Designing a minibinder for a bacterial peptidyl-prolyl cis-trans isomerase

Target sequence: MGRQKNNNKNAGKKRGRGGAGQNRAETEAFLEKNRKKPDVIVTPSGLQYTIKEPGTGKSPDEWSTVEVNQRILLVDGTVIKDTYHGTETDTFTMAEAIDGLKEGLPLMKEGGKFRFVVPPDLAWGKRGAGDKIGPYAALIFDIRLEKVAE

Starting binder sequence: NLDEPLTEEEKEIARALSKRVDELFERVFGIDIEGEFDEELREAVLEAVEELFEDLDPEEIEIVLRMLNKSFKRRPGGEEVMAEIEELARRYQ

Structure prediction before any mutation:
Amino acid sequence: MGRQKNNNKNAGKKRGRGGAGQNRAETEAFLEKNRKKPDVIVTPSGLQYTIKEPGTGKSPDEWSTVEVNQRILLVDGTVIKDTYHGTETDTFTMAEAIDGLKEGLPLMKEGGKFRFVVPPDLAWGKRGAGDKIGPYAALIFDIRLEKVAE
Amino acid sequence: NLDEPLTEEEKEIARALSKRVDELFERVFGIDIEGEFDEELREAVLEAVEELFEDLDPEEIEIVLRMLNKSFKRRPGGEEVMAEIEELARRYQ
């Protein structure tokens, strides 16, 4: 079980060496640099994405279950999950998706391949999640949408 | 049957409840991205669900049950937790 209590309350601190302030500074720098790339689209929420392949099939809606291949990374390149090198896809309901994917996946169609850069406010925020996702972490999702079901 | 999809009318009700349900999912799952239902998570879920049911009529409860089932049944321990949630729901019907 990856449950943990996260008491990091260092919002507003910039940098440091390996702490919440450093994570926040790295996140802000990454997000600022990424949004300047010509193929990156930034939505009003701050979600950033790039269309690698547009897809042709159905798009998910808020009631869908999706099956994806995905690689999830931190901005420093740490791989949190990678189904492409495993034997199984990931399947989840839209209701249980983080806010960034609740917004982003409906932009895709089956067969599509997007890269999402999800700011912490659309993911796990200042608390982080478990042992793998620290405070103020942006997440990078390389997603291929394999199947959409209701 | 908890596996039946929501009708269009039921989806309107579900949408009106969506903020409450999103808060429940965040409370339960927002910290534990790989977790199975251990005793602590189970208790947190049951407490959150009971608080939610207190304000809902029977039709709303049935819709919430189907929303929760769709998410929970695939997690390890989720079928057992859903059975407990169904038992709890009977007390509000």

All structures and outcomes here are computed predictions, and none has been checked by experiment.

1. What does R15→I + G30→E do to the starting binder? The pair is expected to hurt. Both swaps lie in the binder's first helix, but neither version settles into a reliable pose on the target, so there are no contacts to explain the difference. The starting design remains the running best.

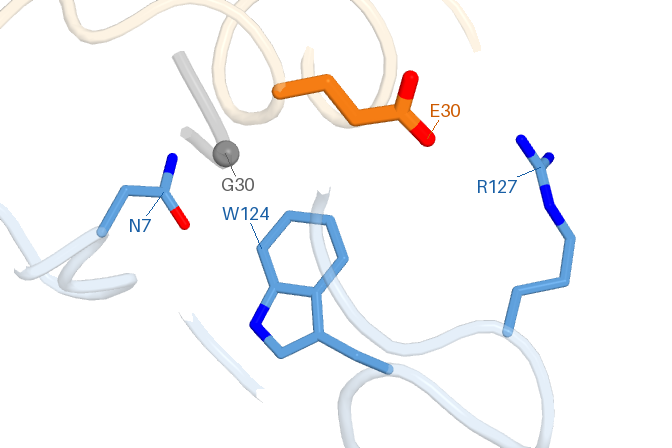
G30→E near target N7, W124 and R127, with the old binder overlaid on the new pose; close-ups show old side chains in gray, new ones in orange and target residues in blue. Each close-up shows one of several predicted models, with close polar atoms joined by dashes; some don't hold up in repeat predictions, and the text doesn't count them.

2. How does D38→N + E40→Q fare? This mutant outperforms the start by a wide margin in silico and becomes the running best, so both swaps carry forward. The binder now has a defined pose, yet neither N38, in a loop, nor Q40, in helix 2, keeps steady contact with the target. Removing two negative charges from an acidic binder may act indirectly, but the contacts offer no explanation.

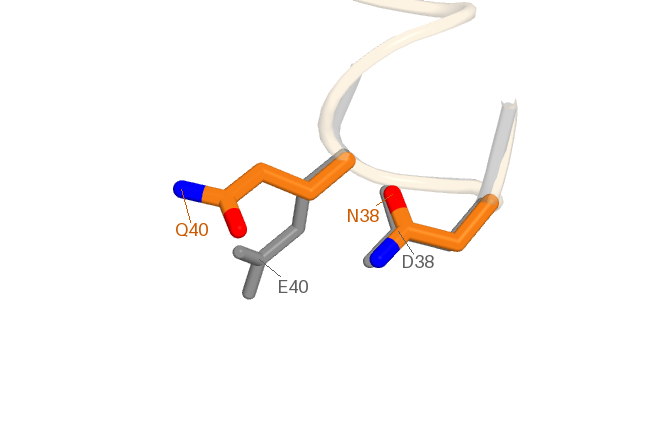
D38→N + E40→Q, with the old binder overlaid on the new pose and no target residue near enough to draw.

3. What happens with L6→S + K70→N? It is expected to hurt badly. In the running best, the binder's loop residue L6 rests against target W63, while K70 in helix 3 hydrogen-bonds to that tryptophan's backbone and lies against target T93. The mutant has no dependable pose. Serine lacks leucine's greasy surface and asparagine lacks lysine's reach, so either could loosen the hold around W63.

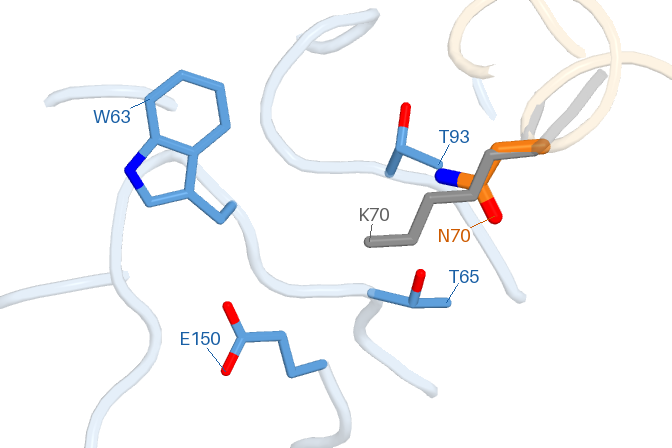
K70→N overlaid on the earlier pose, beside target W63, T65, T93 and E150.

4. And K11→E + F25→D, both in helix 1? The mutant falls far short of the running best in silico. Binder K11 lies against target W63 and forms a salt bridge with target E150, and binder F25 covers target A95 and E96. After the swaps, no pose is convincing. Each puts an acid near a target glutamate, making repulsion a plausible cause.

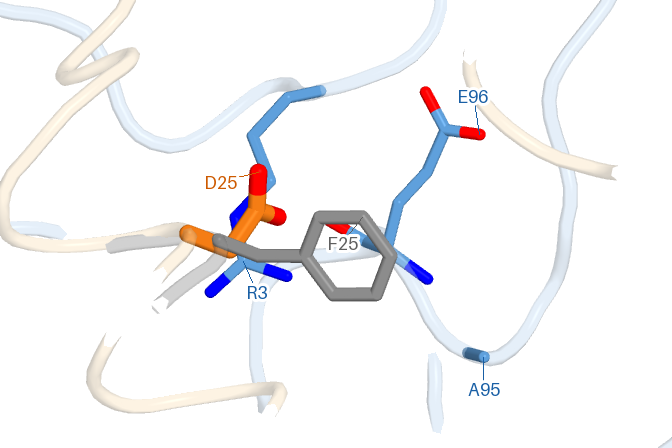
F25→D overlaid on the earlier pose, beside target R3, A95 and E96.

5. What about the loop swaps I33→Q + E34→G? They are expected to hurt considerably. Binder I33 grazes target I80 and A129, and E34 makes a salt bridge with target K81; neither replacement keeps a steady contact. The pose shifts, pulling binder F29 off target E96 and W124 and breaking the backbone hydrogen bond between binder G30 and target G130. This loop may help seat the end of helix 1.

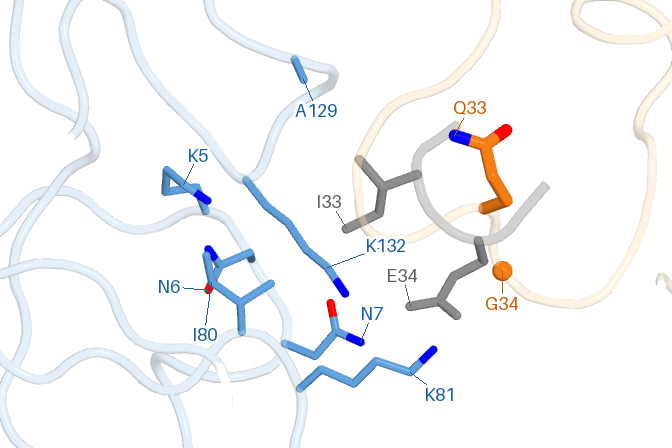
I33→Q + E34→G, with target residues including I80, K81, A129 and K132.

6. How does K11→E + E26→A compare? It underperforms heavily in silico, and its placement on the target becomes uncertain. Binder E26, in helix 1, only brushes target W124, whereas K11 engages both W63 and E150. Reversing the charge at 11 is again a suspect, although that swap is never tested alone.

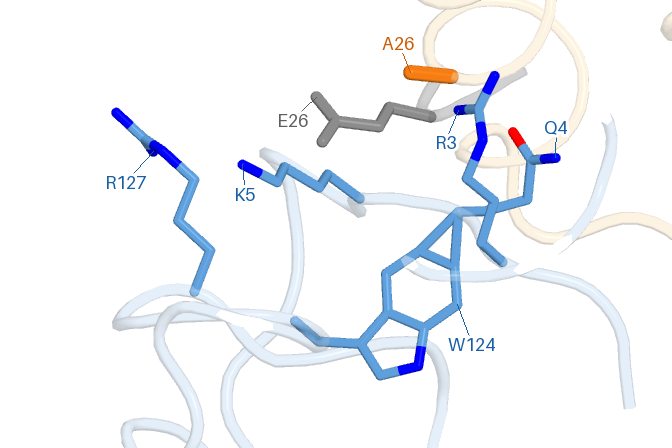
E26→A near target R3, Q4, K5, W124 and R127.

7. Where does L6→N + E34→N lead? A large setback is predicted, with no reliable pose. Asparagine is a poor substitute for the leucine that sits on target W63, and it lacks the charge that lets E34 pair with target K81. Either loss in these two binder loops could be responsible.

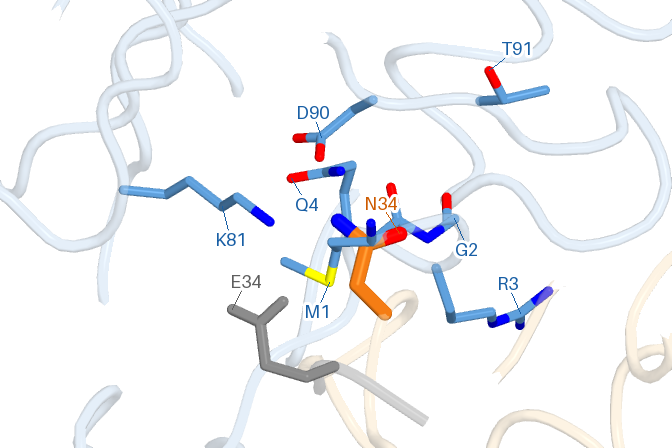
E34→N overlaid on the earlier pose, with target residues including K81, D90 and T91.

8. What is the effect of R15→L + D22→S in helix 1? This mutant strongly underperforms in silico. Binder R15 forms a salt bridge with target E62 and leans on W63, but L15 only lies against E62. Binder D22 pairs with target K102, but S22 merely skims A95, A97 and K102. The pose moves, and new contacts, including a salt bridge from binder K19 to target D99, apparently cannot offset these losses and those at binder F29 and G30.

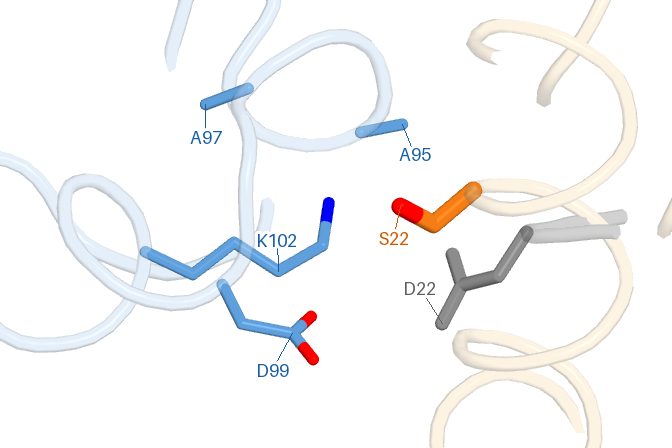
D22→S near target A95, A97, D99 and K102.

9. How do the large aromatics of D22→Y + F25→W fare? They are expected to hurt a great deal, and the model no longer places the binder with confidence. Tyrosine cannot replace the charge pairing of binder D22 with target K102, and tryptophan may be too bulky for the spot that F25 fills over target A95 and E96.

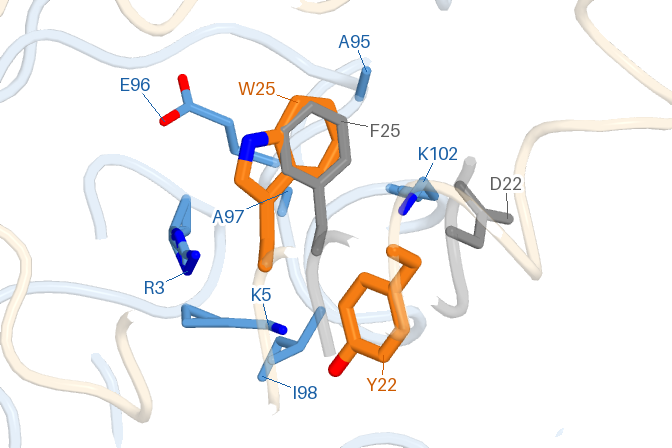
D22→Y + F25→W, with target residues including A95, E96, A97 and K102.

10. What does R15→M + D22→Q give? It underperforms by a long way in silico, with no trustworthy pose. Methionine keeps much of arginine's length and glutamine stays polar, but both are neutral. The result suggests that charge matters in at least one of the salt bridges to target E62 and K102.

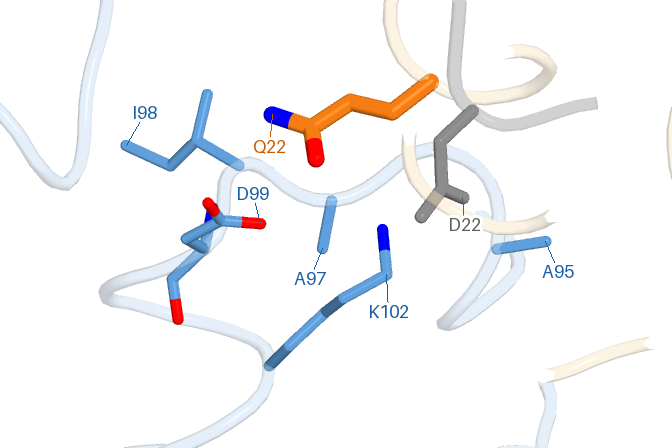
D22→Q near target A95, A97, I98, D99 and K102.

11. What follows from D22→S + E79→K? A steep drop is predicted. Binder S22 reaches target K102 with a hydrogen bond in place of the salt bridge, and binder L6 loses its contact with target W63. Position 79, in helix 4, has no lasting target contact before or after. The neutral partner for K102 is the more visible suspect, but an indirect effect of K79 remains possible.

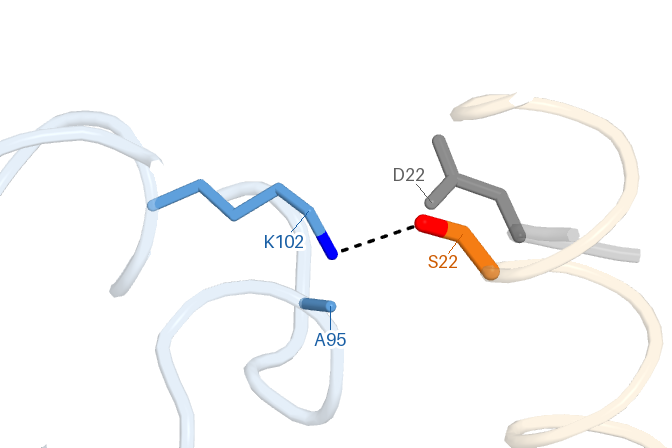
D22→S beside target A95 and K102.

12. How does E26→N + I33→L turn out? It is expected to hurt severely. Binder N26 brushes target W124 just as E26 does, while L33 grazes target K81 instead of I80 and A129. The binder shifts, with L6 leaving target W63 and F29 leaving target E96 and W124. Leucine branches differently from isoleucine, so shape may matter at 33, though N26 could also contribute.

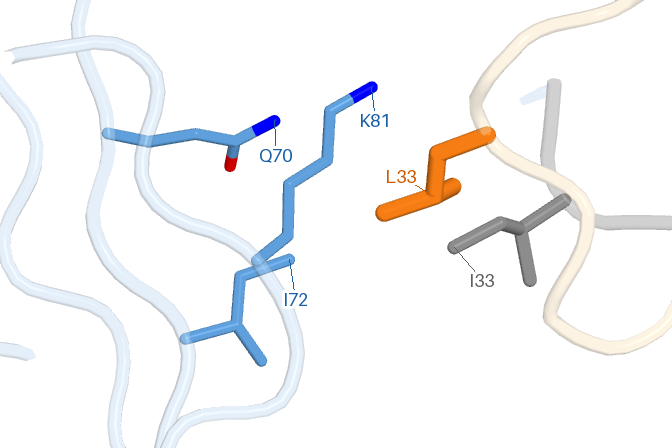
I33→L near target Q70, I72 and K81, with the old binder overlaid on the new pose.

13. What about R15→L + G30→V? The mutant underperforms sharply in silico and has no settled pose. Leucine cannot form a salt bridge with target E62. Binder G30, late in helix 1, comes close enough to target G130 for a backbone-to-backbone hydrogen bond, and a branched valine may obstruct that approach.

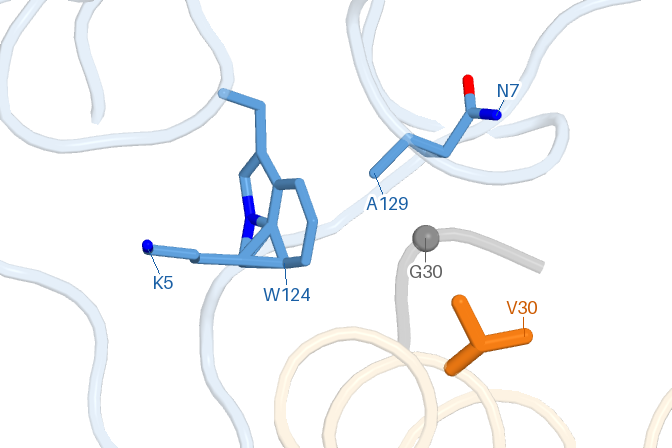
G30→V overlaid on the earlier pose, beside target K5, N7, W124 and A129.

14. What comes of F25→L + R75→K? The pair is expected to hurt greatly, leaving the pose in doubt. Both swaps preserve broad chemical character. Still, leucine lacks the flat ring that F25 lays over target A95 and E96, and lysine may not reproduce the salt bridge that R75, in a binder loop, makes with the same E96.

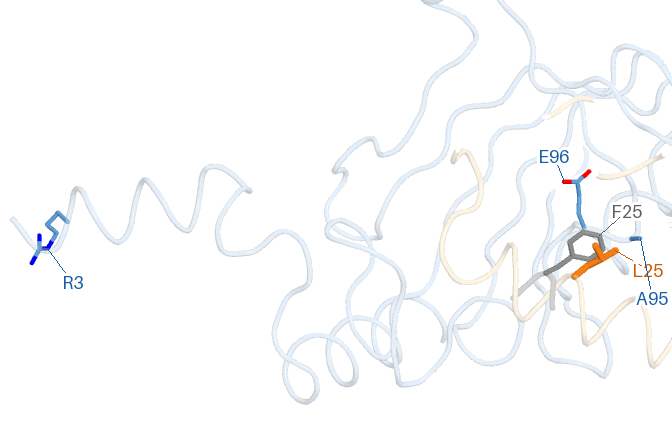
F25→L near target R3, A95 and E96.

15. How does R15→E + S71→D perform? In silico it underperforms markedly, and no clear pose emerges. Binder R15 pairs with target E62, and S71 in helix 3 hydrogen-bonds to target E96. Each swap sets a negative charge opposite a glutamate, probably turning attraction into repulsion.

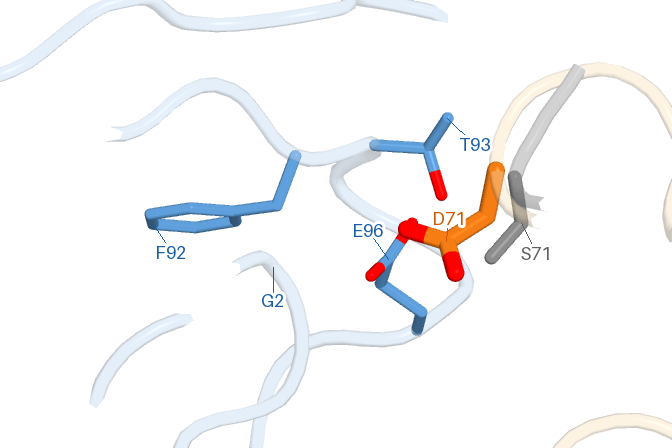
S71→D overlaid on the earlier pose, beside target G2, F92, T93 and E96.

16. What does F25→Y + F29→Y do in helix 1? It is expected to help, and the mutant becomes the running best. Binder Y25 covers target A95 and E96 as phenylalanine does. Y29 keeps the contacts with target E96 and W124, adds one with R3, and hydrogen-bonds to E96. Binder S71 also gains a hydrogen bond to target T93. Tyrosine seems to preserve the ring packing while offering a hydroxyl to a polar neighbour, though the two swaps are not tested separately.

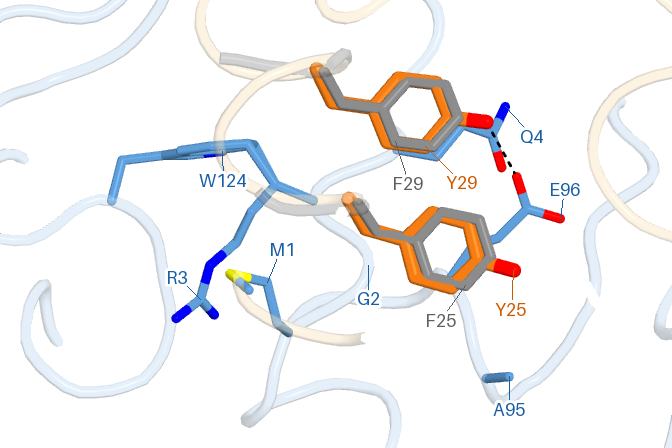
F25→Y + F29→Y, with target residues including R3, A95, E96 and W124.

The best design overall carries D38→N + E40→Q + F25→Y + F29→Y. It far outperforms the start in silico, and its interface is predicted with confidence.

Final binder sequence: NLDEPLTEEEKEIARALSKRVDELYERVYGIDIEGEFNEQLREAVLEAVEELFEDLDPEEIEIVLRMLNKSFKRRPGGEEVMAEIEELARRYQ

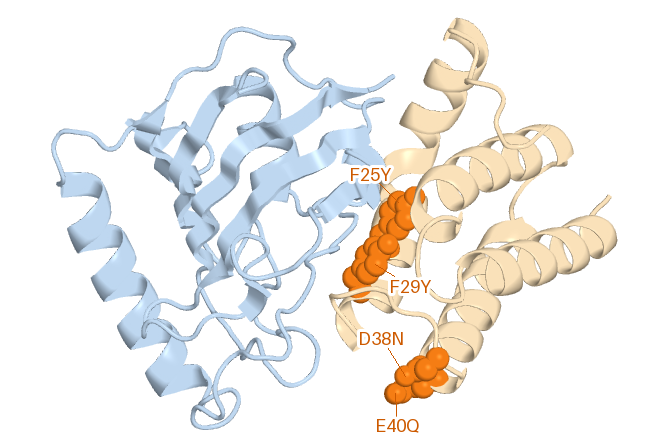
The final complex, with the target in pale blue, the binder in pale orange and side chains that differ from the start as orange spheres.

What does this target want from a binder? The predictions favor nonpolar surface around target W63, supplied by binder L6, A14 and the long stems of K11 and R15, with K70 hydrogen-bonding to its backbone. They also favor complementary charges: binder R15 for target E62, R75 for target E96, and D22 for target K102, even though D22 sits near the like-charged target D99.

Around target A95, E96 and W124, the favored binder residues are six-membered aromatic rings at 25 and 29, with the tyrosine pair doing best. A small hydrogen-bonding serine at 71 serves target T93 and E96, while binder R74 rests on target T91. Glycine at 30 suits the close approach to target G130, and isoleucine at 33 nestles against target W124 and I133 in the final model. Away from the interface, the neutral pair N38 and Q40 is preferred to the original acids.

The predictions disfavor acids facing the target's glutamates, neutral replacements for salt-bridging residues, small polar residues at binder position 6, a larger or smaller hydrophobe at 25, and changes at 30, 33 and 34. Because every mutant carries two swaps, these preferences for individual positions remain inferences.